The target is a nuclear transport factor 2 family protein from Longimonas sp.

Target sequence: MHTLTQFAATLCSMALLLSFALTTPVKGQPIPEGVSAADAATPEAAQVLTAVDALFDAMRNRDGDAARAVLHPDARMTVVRADADTALPDVQTTDGFVDALESGDTPWNEPYFDPEVRIDGDLAHVWMFFQFYEGDTFSHCGSNSIQLLHDSNVWRITFIAYTHRTTDCRRE

Starting minibinder: MRLDTPEELAAVYREVAEKLERDGDPDADRRLEDLAIYIAAVAQSENPGHIALAKRGIENLYREVMDR

Folding the sequences together gives this model.
Amino acid sequence: MHTLTQFAATLCSMALLLSFALTTPVKGQPIPEGVSAADAATPEAAQVLTAVDALFDAMRNRDGDAARAVLHPDARMTVVRADADTALPDVQTTDGFVDALESGDTPWNEPYFDPEVRIDGDLAHVWMFFQFYEGDTFSHCGSNSIQLLHDSNVWRITFIAYTHRTTDCRRE
Amino acid sequence: MRLDTPEELAAVYREVAEKLERDGDPDADRRLEDLAIYIAAVAQSENPGHIALAKRGIENLYREVMDR
């Protein structure tokens, strides 16, 4: 009797947990006051990273509609090249990014590491190291500086600046 | 602590929930909600940095509850 109850409880707990986590809306809950420590593991930092993941999943799937769901319509994205003797930075808009995203089928895979999340009310910033692959082919690495705003119970990306290099990419 | 399978994640949730109930913890609902956020990230994210952060969140919360 107890053994069957424990099996049922375990399965129920996992199903309830997944159902709760998947179906619970992200409400406008109070965000911790002050600045989160860069390496602090908090539930708020994990929720901000869920929004970042949504963009990178859209890139993996080449899914423009999914990208628009997490990009602010007026978002801007720019690259800072490591050999930056060159020209003014290019600035992409949300529409420009989505057009590029939809223009091919090869997955854009951007694993990231060591995220540092800072949150102050409805403002968040994420700094992380990333590697970028076209399918399984390594392309480049760098750091992302990602700005997000919390509006209408949703974190949306408003700005991304990133560096672009092929050295010091943690591939050795 | 291994947090690689649904069964391992479910076991952690159950252990924490049972300890919080035994303790009569006034913050039990909030702690379990926080734990659910981390577990969802470990189960669903494809990003190593997010998974690592969430696993650290689980470990910290587990220690806070179980080491009392």

All structures and binding outcomes here are computed predictions, not measurements.

What happens with asparagine in place of the binder's Tyr38, tryptophan in place of Pro48 and leucine in place of His50? On the target, Tyr38 hydrogen-bonds to the Ala41 backbone and packs against Pro43, Pro48 touches Pro111 and Phe113, and His50 hydrogen-bonds to Asp53 and the Ala46 backbone.

Prediction: The modelled interface deteriorates sharply, leaving no reliable pose. Lost hydrogen bonds may contribute, but no single edit can be blamed.

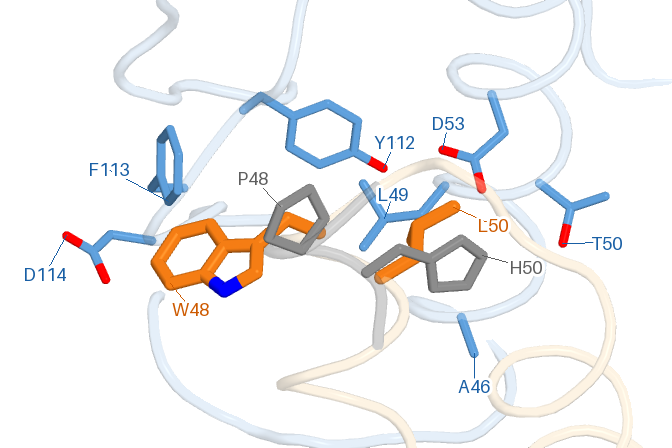
Leu50 and Trp48 are overlaid on the earlier pose near target Asp53 and Tyr112, with old side chains gray, new ones orange and target residues blue. Throughout, dashed lines are the polar contacts of just the one model drawn; the text goes by what most predictions agree on, which may be fewer bonds.

How does the binder fare with phenylalanine in place of Glu33, leucine in place of His50 and asparagine in place of Arg56? Glu33 has no steady target contact, His50 bonds to target Ala46 and Asp53, and Arg56 grazes target Ala41.

Prediction: It scores far below the start and cannot be placed confidently. Leucine cannot make histidine's hydrogen bonds, though the other edits may also matter.

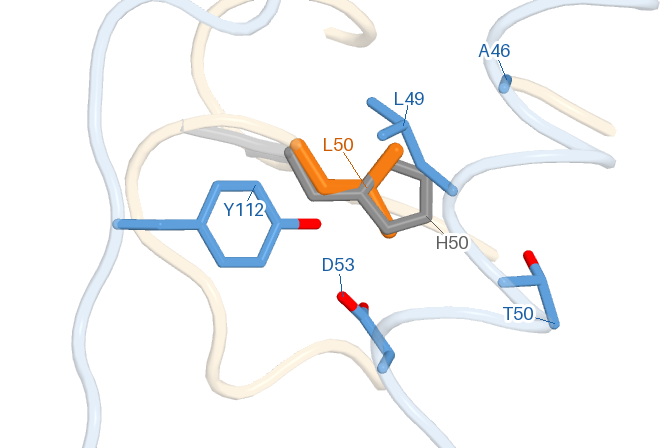
Leu50 is overlaid on the earlier pose beside target Ala46, Asp53 and Tyr112.

What does serine in place of Asn47 do? This binder loop residue hydrogen-bonds to target Asp53 and rests against target Tyr112.

Prediction: The edit is predicted to impair binding severely, and the pose becomes uncertain. Serine is probably too short to reach these partners.

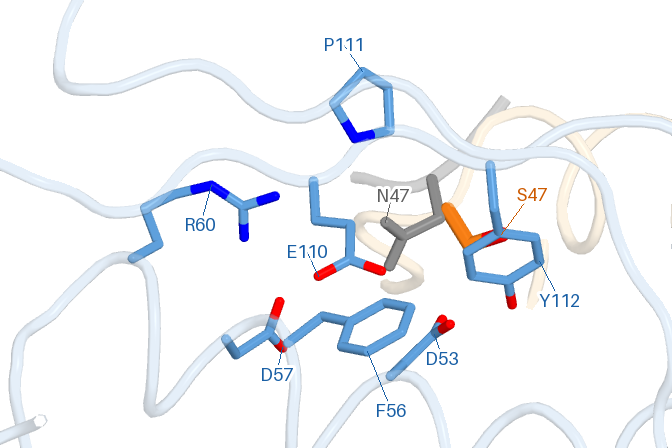
Ser47 is overlaid on the earlier pose near target Asp53 and Tyr112.

What about leucine in place of Glu33, which lies in the binder's second helix without a steady target contact?

Prediction: This is expected to be a much weaker binder, with no dependable pose. The contacts do not explain why.

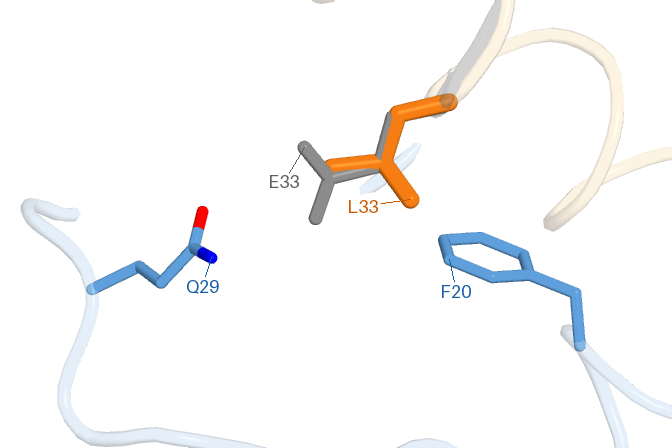
Leu33 is overlaid on the earlier pose with target Phe20 and Gln29.

What follows from aspartate in place of Asn47, the binder loop's hydrogen-bond partner for target Asp53?

Prediction: The modelled interface deteriorates badly and its arrangement is unclear. Aspartate keeps the size but loses the amide's hydrogen-bond donor, and its negative charge probably repels target Asp53.

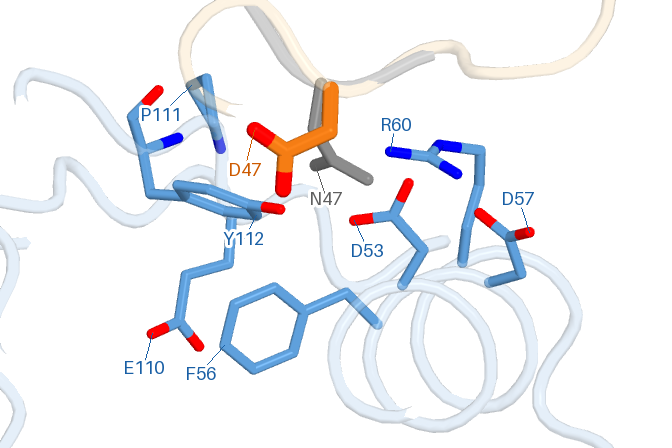
Asp47 is overlaid on the earlier pose near target Asp53 and Asp57.

How does valine in place of His50 turn out? From the binder's third helix, histidine bonds to target Ala46 and Asp53 and packs against target Leu49, Thr50 and Tyr112.

Prediction: Valine is predicted to diminish binding greatly, with no trustworthy pose. Histidine's ring probably supplies a combination of fit and polar bonding that valine lacks.

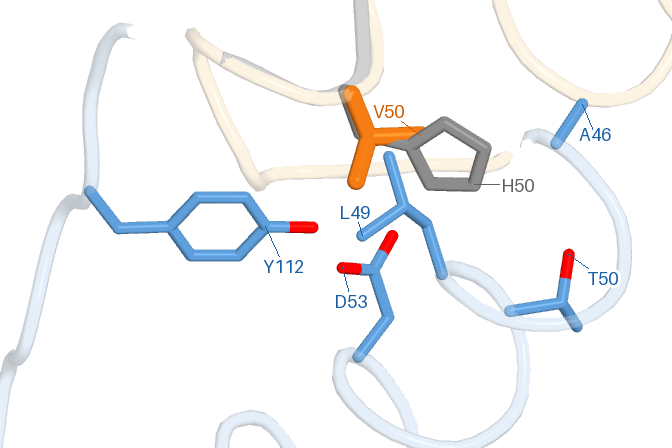
Val50 is overlaid on the earlier pose among target Ala46, Leu49 and Asp53.

What comes of methionine in place of Asp34, which sits in the binder's second helix against target Pro43?

Prediction: The variant scores far below the start, and its placement is doubtful. The longer side chain might fit poorly, but the contacts offer no clear explanation.

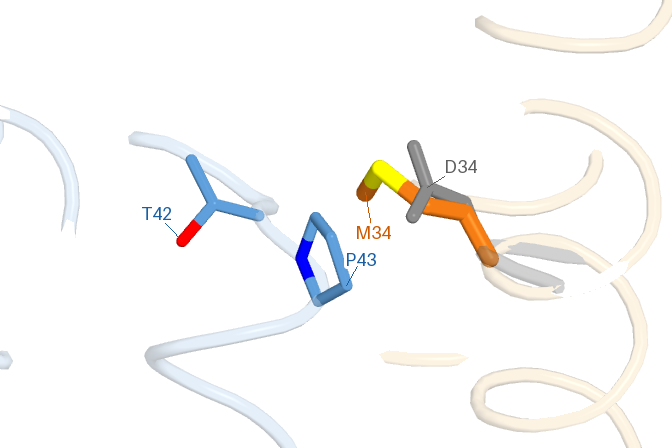
Met34 is overlaid on the earlier pose beside target Thr42 and Pro43.

What about methionine in place of Glu18, a residue of the binder's first helix with no steady target contact?

Prediction: The modelled interface is essentially unchanged. Met18 also stays clear of the target, although binder Leu53 picks up a contact with target Ala45. The starting design is retained.

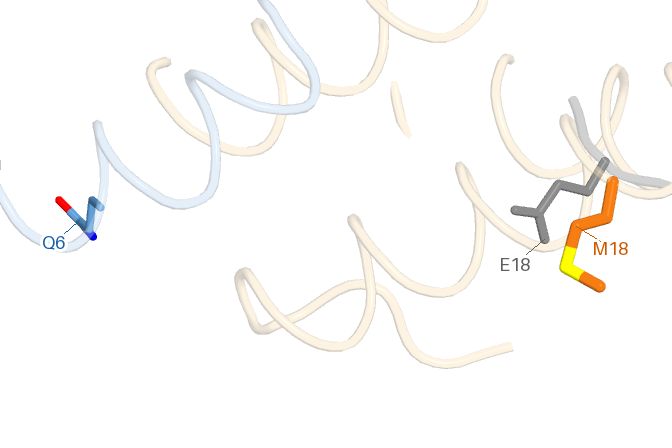
Met18 is shown with target Gln6.

What happens with aspartate in place of both Glu18 and Glu33, and phenylalanine in place of Tyr38? Neither glutamate steadily touches the target, while Tyr38 bonds to the target's Ala41 backbone and covers Ala41, Thr42, Pro43 and Ala46.

Prediction: The modelled interface improves, making this the best design so far. Phe38 keeps the packing without the hydrogen bond, and neither aspartate makes steady contact. A plain ring may suit this largely nonpolar patch, but the gain cannot be assigned to one edit.

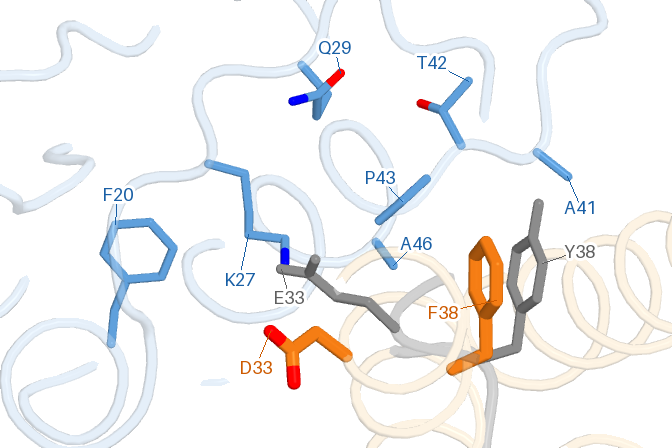
Phe38 and Asp33 are shown with target Lys27, Ala41, Pro43 and Ala46.

How does this design respond to isoleucine in place of Pro48, tyrosine in place of His50 and leucine in place of Arg56? On the target, Pro48 touches Pro111 and Phe113, His50 bonds to Ala46 and Asp53, and Arg56 brushes Ala41.

Prediction: It is expected to be a far weaker binder, with no settled pose. Tyrosine may be too large for histidine's site, though the edits' effects cannot be separated.

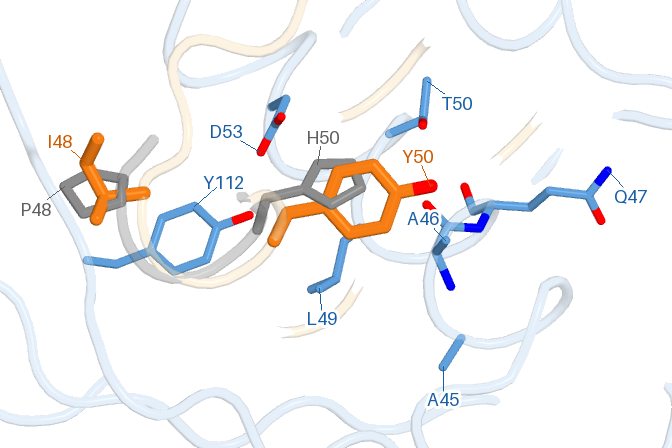
Tyr50 and Ile48 are overlaid on the earlier pose near target Asp53 and Tyr112.

What results from threonine in place of Asp33, serine in place of Asp34 and lysine in place of Glu46? Asp33 has no steady target contact, Asp34 meets target Pro43, and Glu46 lies against target Arg60.

Prediction: The variant scores far below the best design so far and lacks a convincing pose. All three edits remove negative charge, but this trial cannot show which matters.

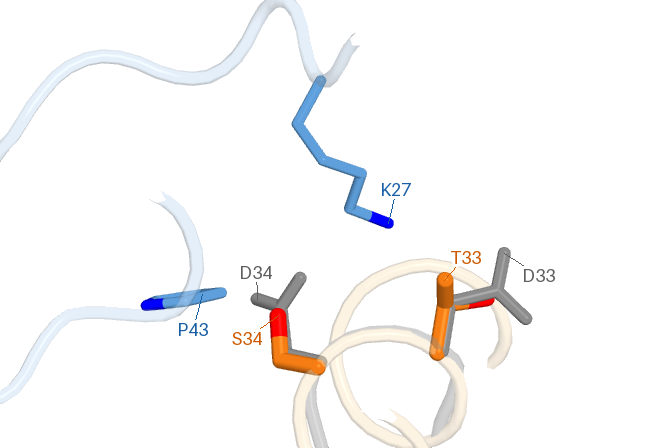
Thr33 and Ser34 are overlaid on the earlier pose with target Lys27 and Pro43.

What does lysine in place of Glu46 do alone, where the binder's loop touches target Arg60?

Prediction: It is predicted to boost binding and is carried forward. The pose shifts, and Lys46 packs against target Arg60 despite their like charges, so the contacts do not explain the gain. The previous trial's loss therefore probably involves position 33 or 34.

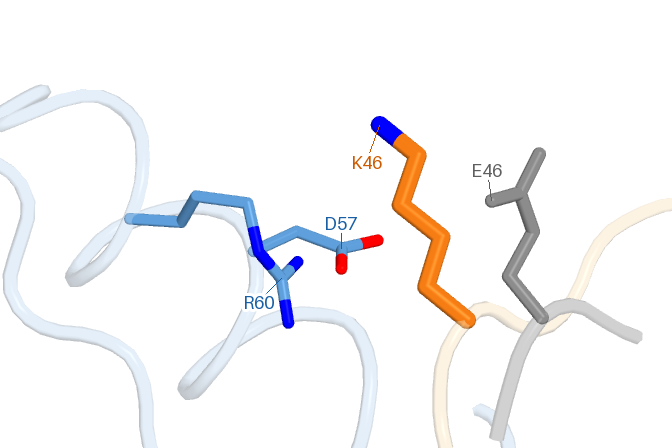
Lys46 is shown beside target Asp57 and Arg60.

What about leucine in place of Tyr13, glutamate in place of Ser45 and phenylalanine in place of Leu53? On the target, Tyr13 skims Leu11, Ser45 hydrogen-bonds to Asp53, and Leu53 packs against Ala41, Ala46 and Leu49.

Prediction: The modelled interface deteriorates greatly. Phe53 additionally reaches target Ala45 and Pro115, but neither Leu13 nor Glu45 makes steady contact. The pose shifts, costing binder Asn47 its bond to target Asp53 and binder His50 its packing on target Tyr112. These losses probably outweigh the added packing, whichever edit causes them.

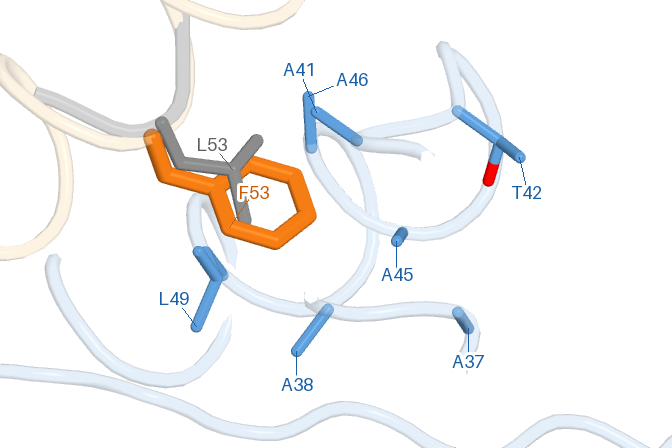
Phe53 is shown among target Ala41, Ala45, Ala46 and Leu49.

How does valine in place of Ile37 fare, where the binder's second helix touches target Pro43 and Gln47?

Prediction: It scores about level with the best design so far and is not kept. In a shifted pose, the shorter valine touches only target Pro43, suggesting that the contact with target Gln47 adds little.

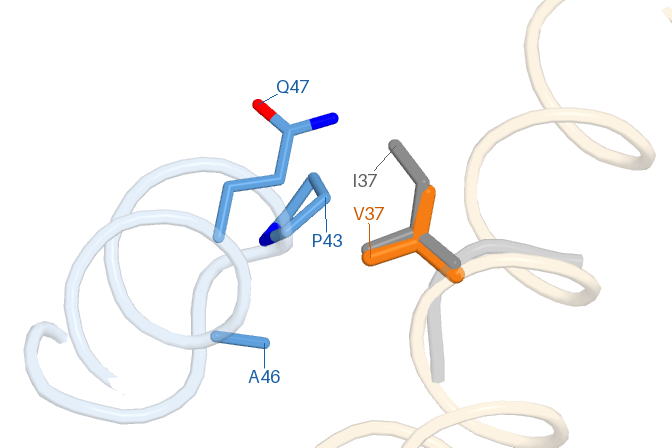
Val37 is shown near target Pro43, Ala46 and Gln47.

What follows from glutamine in place of Asn47, which bonds to target Asp53 and leans on target Tyr112?

Prediction: The edit is predicted to improve binding, giving a new best design so far. The pose shifts, and binder Gln47 trades the bond to target Asp53 for bonds to the target's Glu110 and Tyr112 backbone, while packing against Asp53, Pro111 and Tyr112. Glutamine's extra length probably brings the neutral amide within reach of that loop.

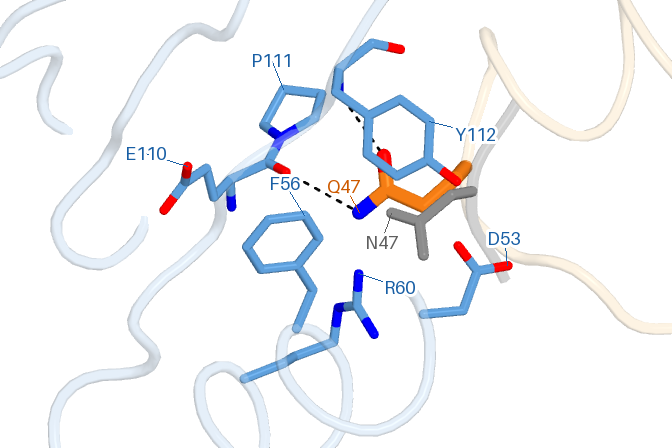
Binder Gln47 is shown with target Asp53, Glu110, Pro111 and Tyr112.

What happens with tyrosine in place of Asp33, phenylalanine in place of the binder's Gln47 and isoleucine in place of Arg56? Asp33 has no steady target contact, Gln47 bonds to target Glu110 and Tyr112, and Arg56 lightly touches target Asp39 and Ala41.

Prediction: The combination is predicted to diminish binding sharply, leaving the pose unresolved. Phenylalanine cannot form glutamine's bonds, though its share of the loss is unknown.

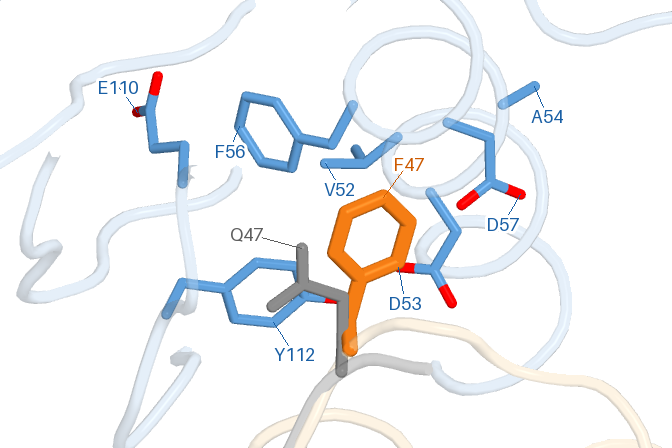
Phe47 is overlaid on the earlier pose near target Asp53, Phe56 and Tyr112.

What does glutamate in place of Asp33 do, at a binder position without steady target contact?

Prediction: The modelled interface holds steady, and Asp33 stays. Glu33 likewise makes no lasting contact, so the earlier gain probably owes little to shortening this side chain.

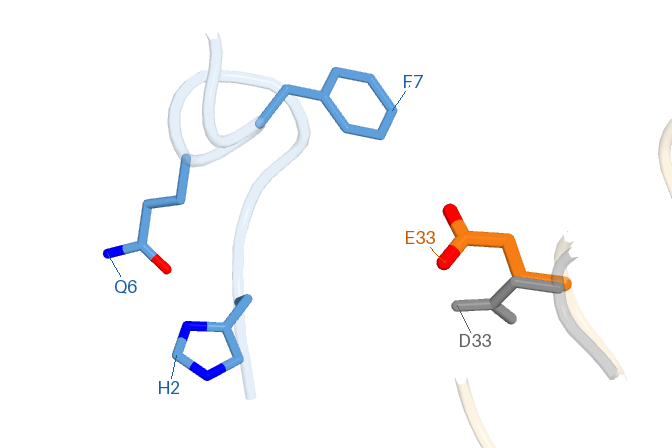
Glu33 is shown with target His2, Gln6 and Phe7.

How does the binder fare with glutamate in place of Ser45, leucine in place of Gly49 and methionine in place of Arg56? Ser45 bonds to target Asp53, Gly49 makes a backbone-to-backbone hydrogen bond with target Tyr112, and Arg56 grazes target Asp39 and Ala41.

Prediction: It scores far below the best design so far, with no credible pose. Glutamate may repel target Asp53 and leucine may crowd the backbone pairing, but neither is tested alone.

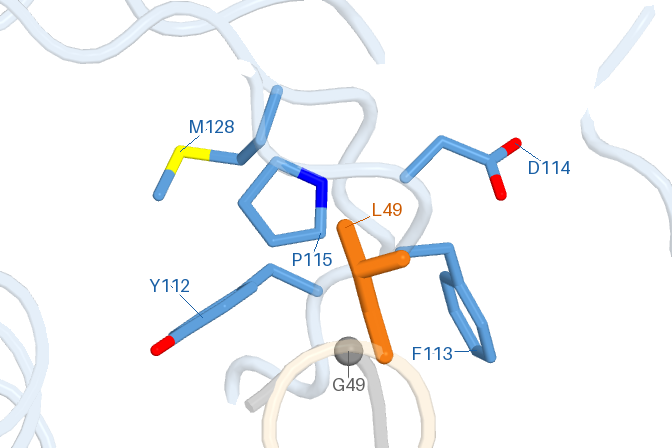
Leu49 is overlaid on the earlier pose near target Tyr112, Phe113 and Asp114.

The best design overall carries Asp18, Asp33, Phe38, Lys46 and Gln47. It has a confidently modelled interface and is expected to be a much stronger binder than the start.

Final sequence: MRLDTPEELAAVYREVADKLERDGDPDADRRLDDLAIFIAAVAQSKQPGHIALAKRGIENLYREVMDR

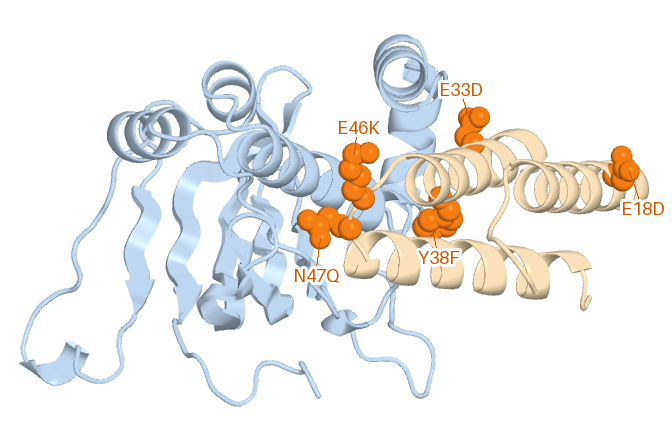
The final complex shows the target in pale blue, the binder in pale orange and the changed side chains as orange spheres.

The predictions favor a binder with polar groups around target Asp53 and the loop from Glu110 to Phe113. Binder position 47 wants a neutral amide, preferably glutamine, and position 50 a histidine that bonds to target Asp53 and Ala46. Binder Ser45, Pro48 and Gly49 support this site, though they are changed only in combinations. Lysine is favored over glutamate at binder position 46, for unclear reasons.

The target's patch from Ala41 to Leu49 suits nonpolar packing, supplied by the binder's Phe38, Leu53, and isoleucine or valine at 37. The predictions argue against serine or aspartate at binder position 47, valine at 50, methionine at 34 and leucine at 33, where either acidic residue serves.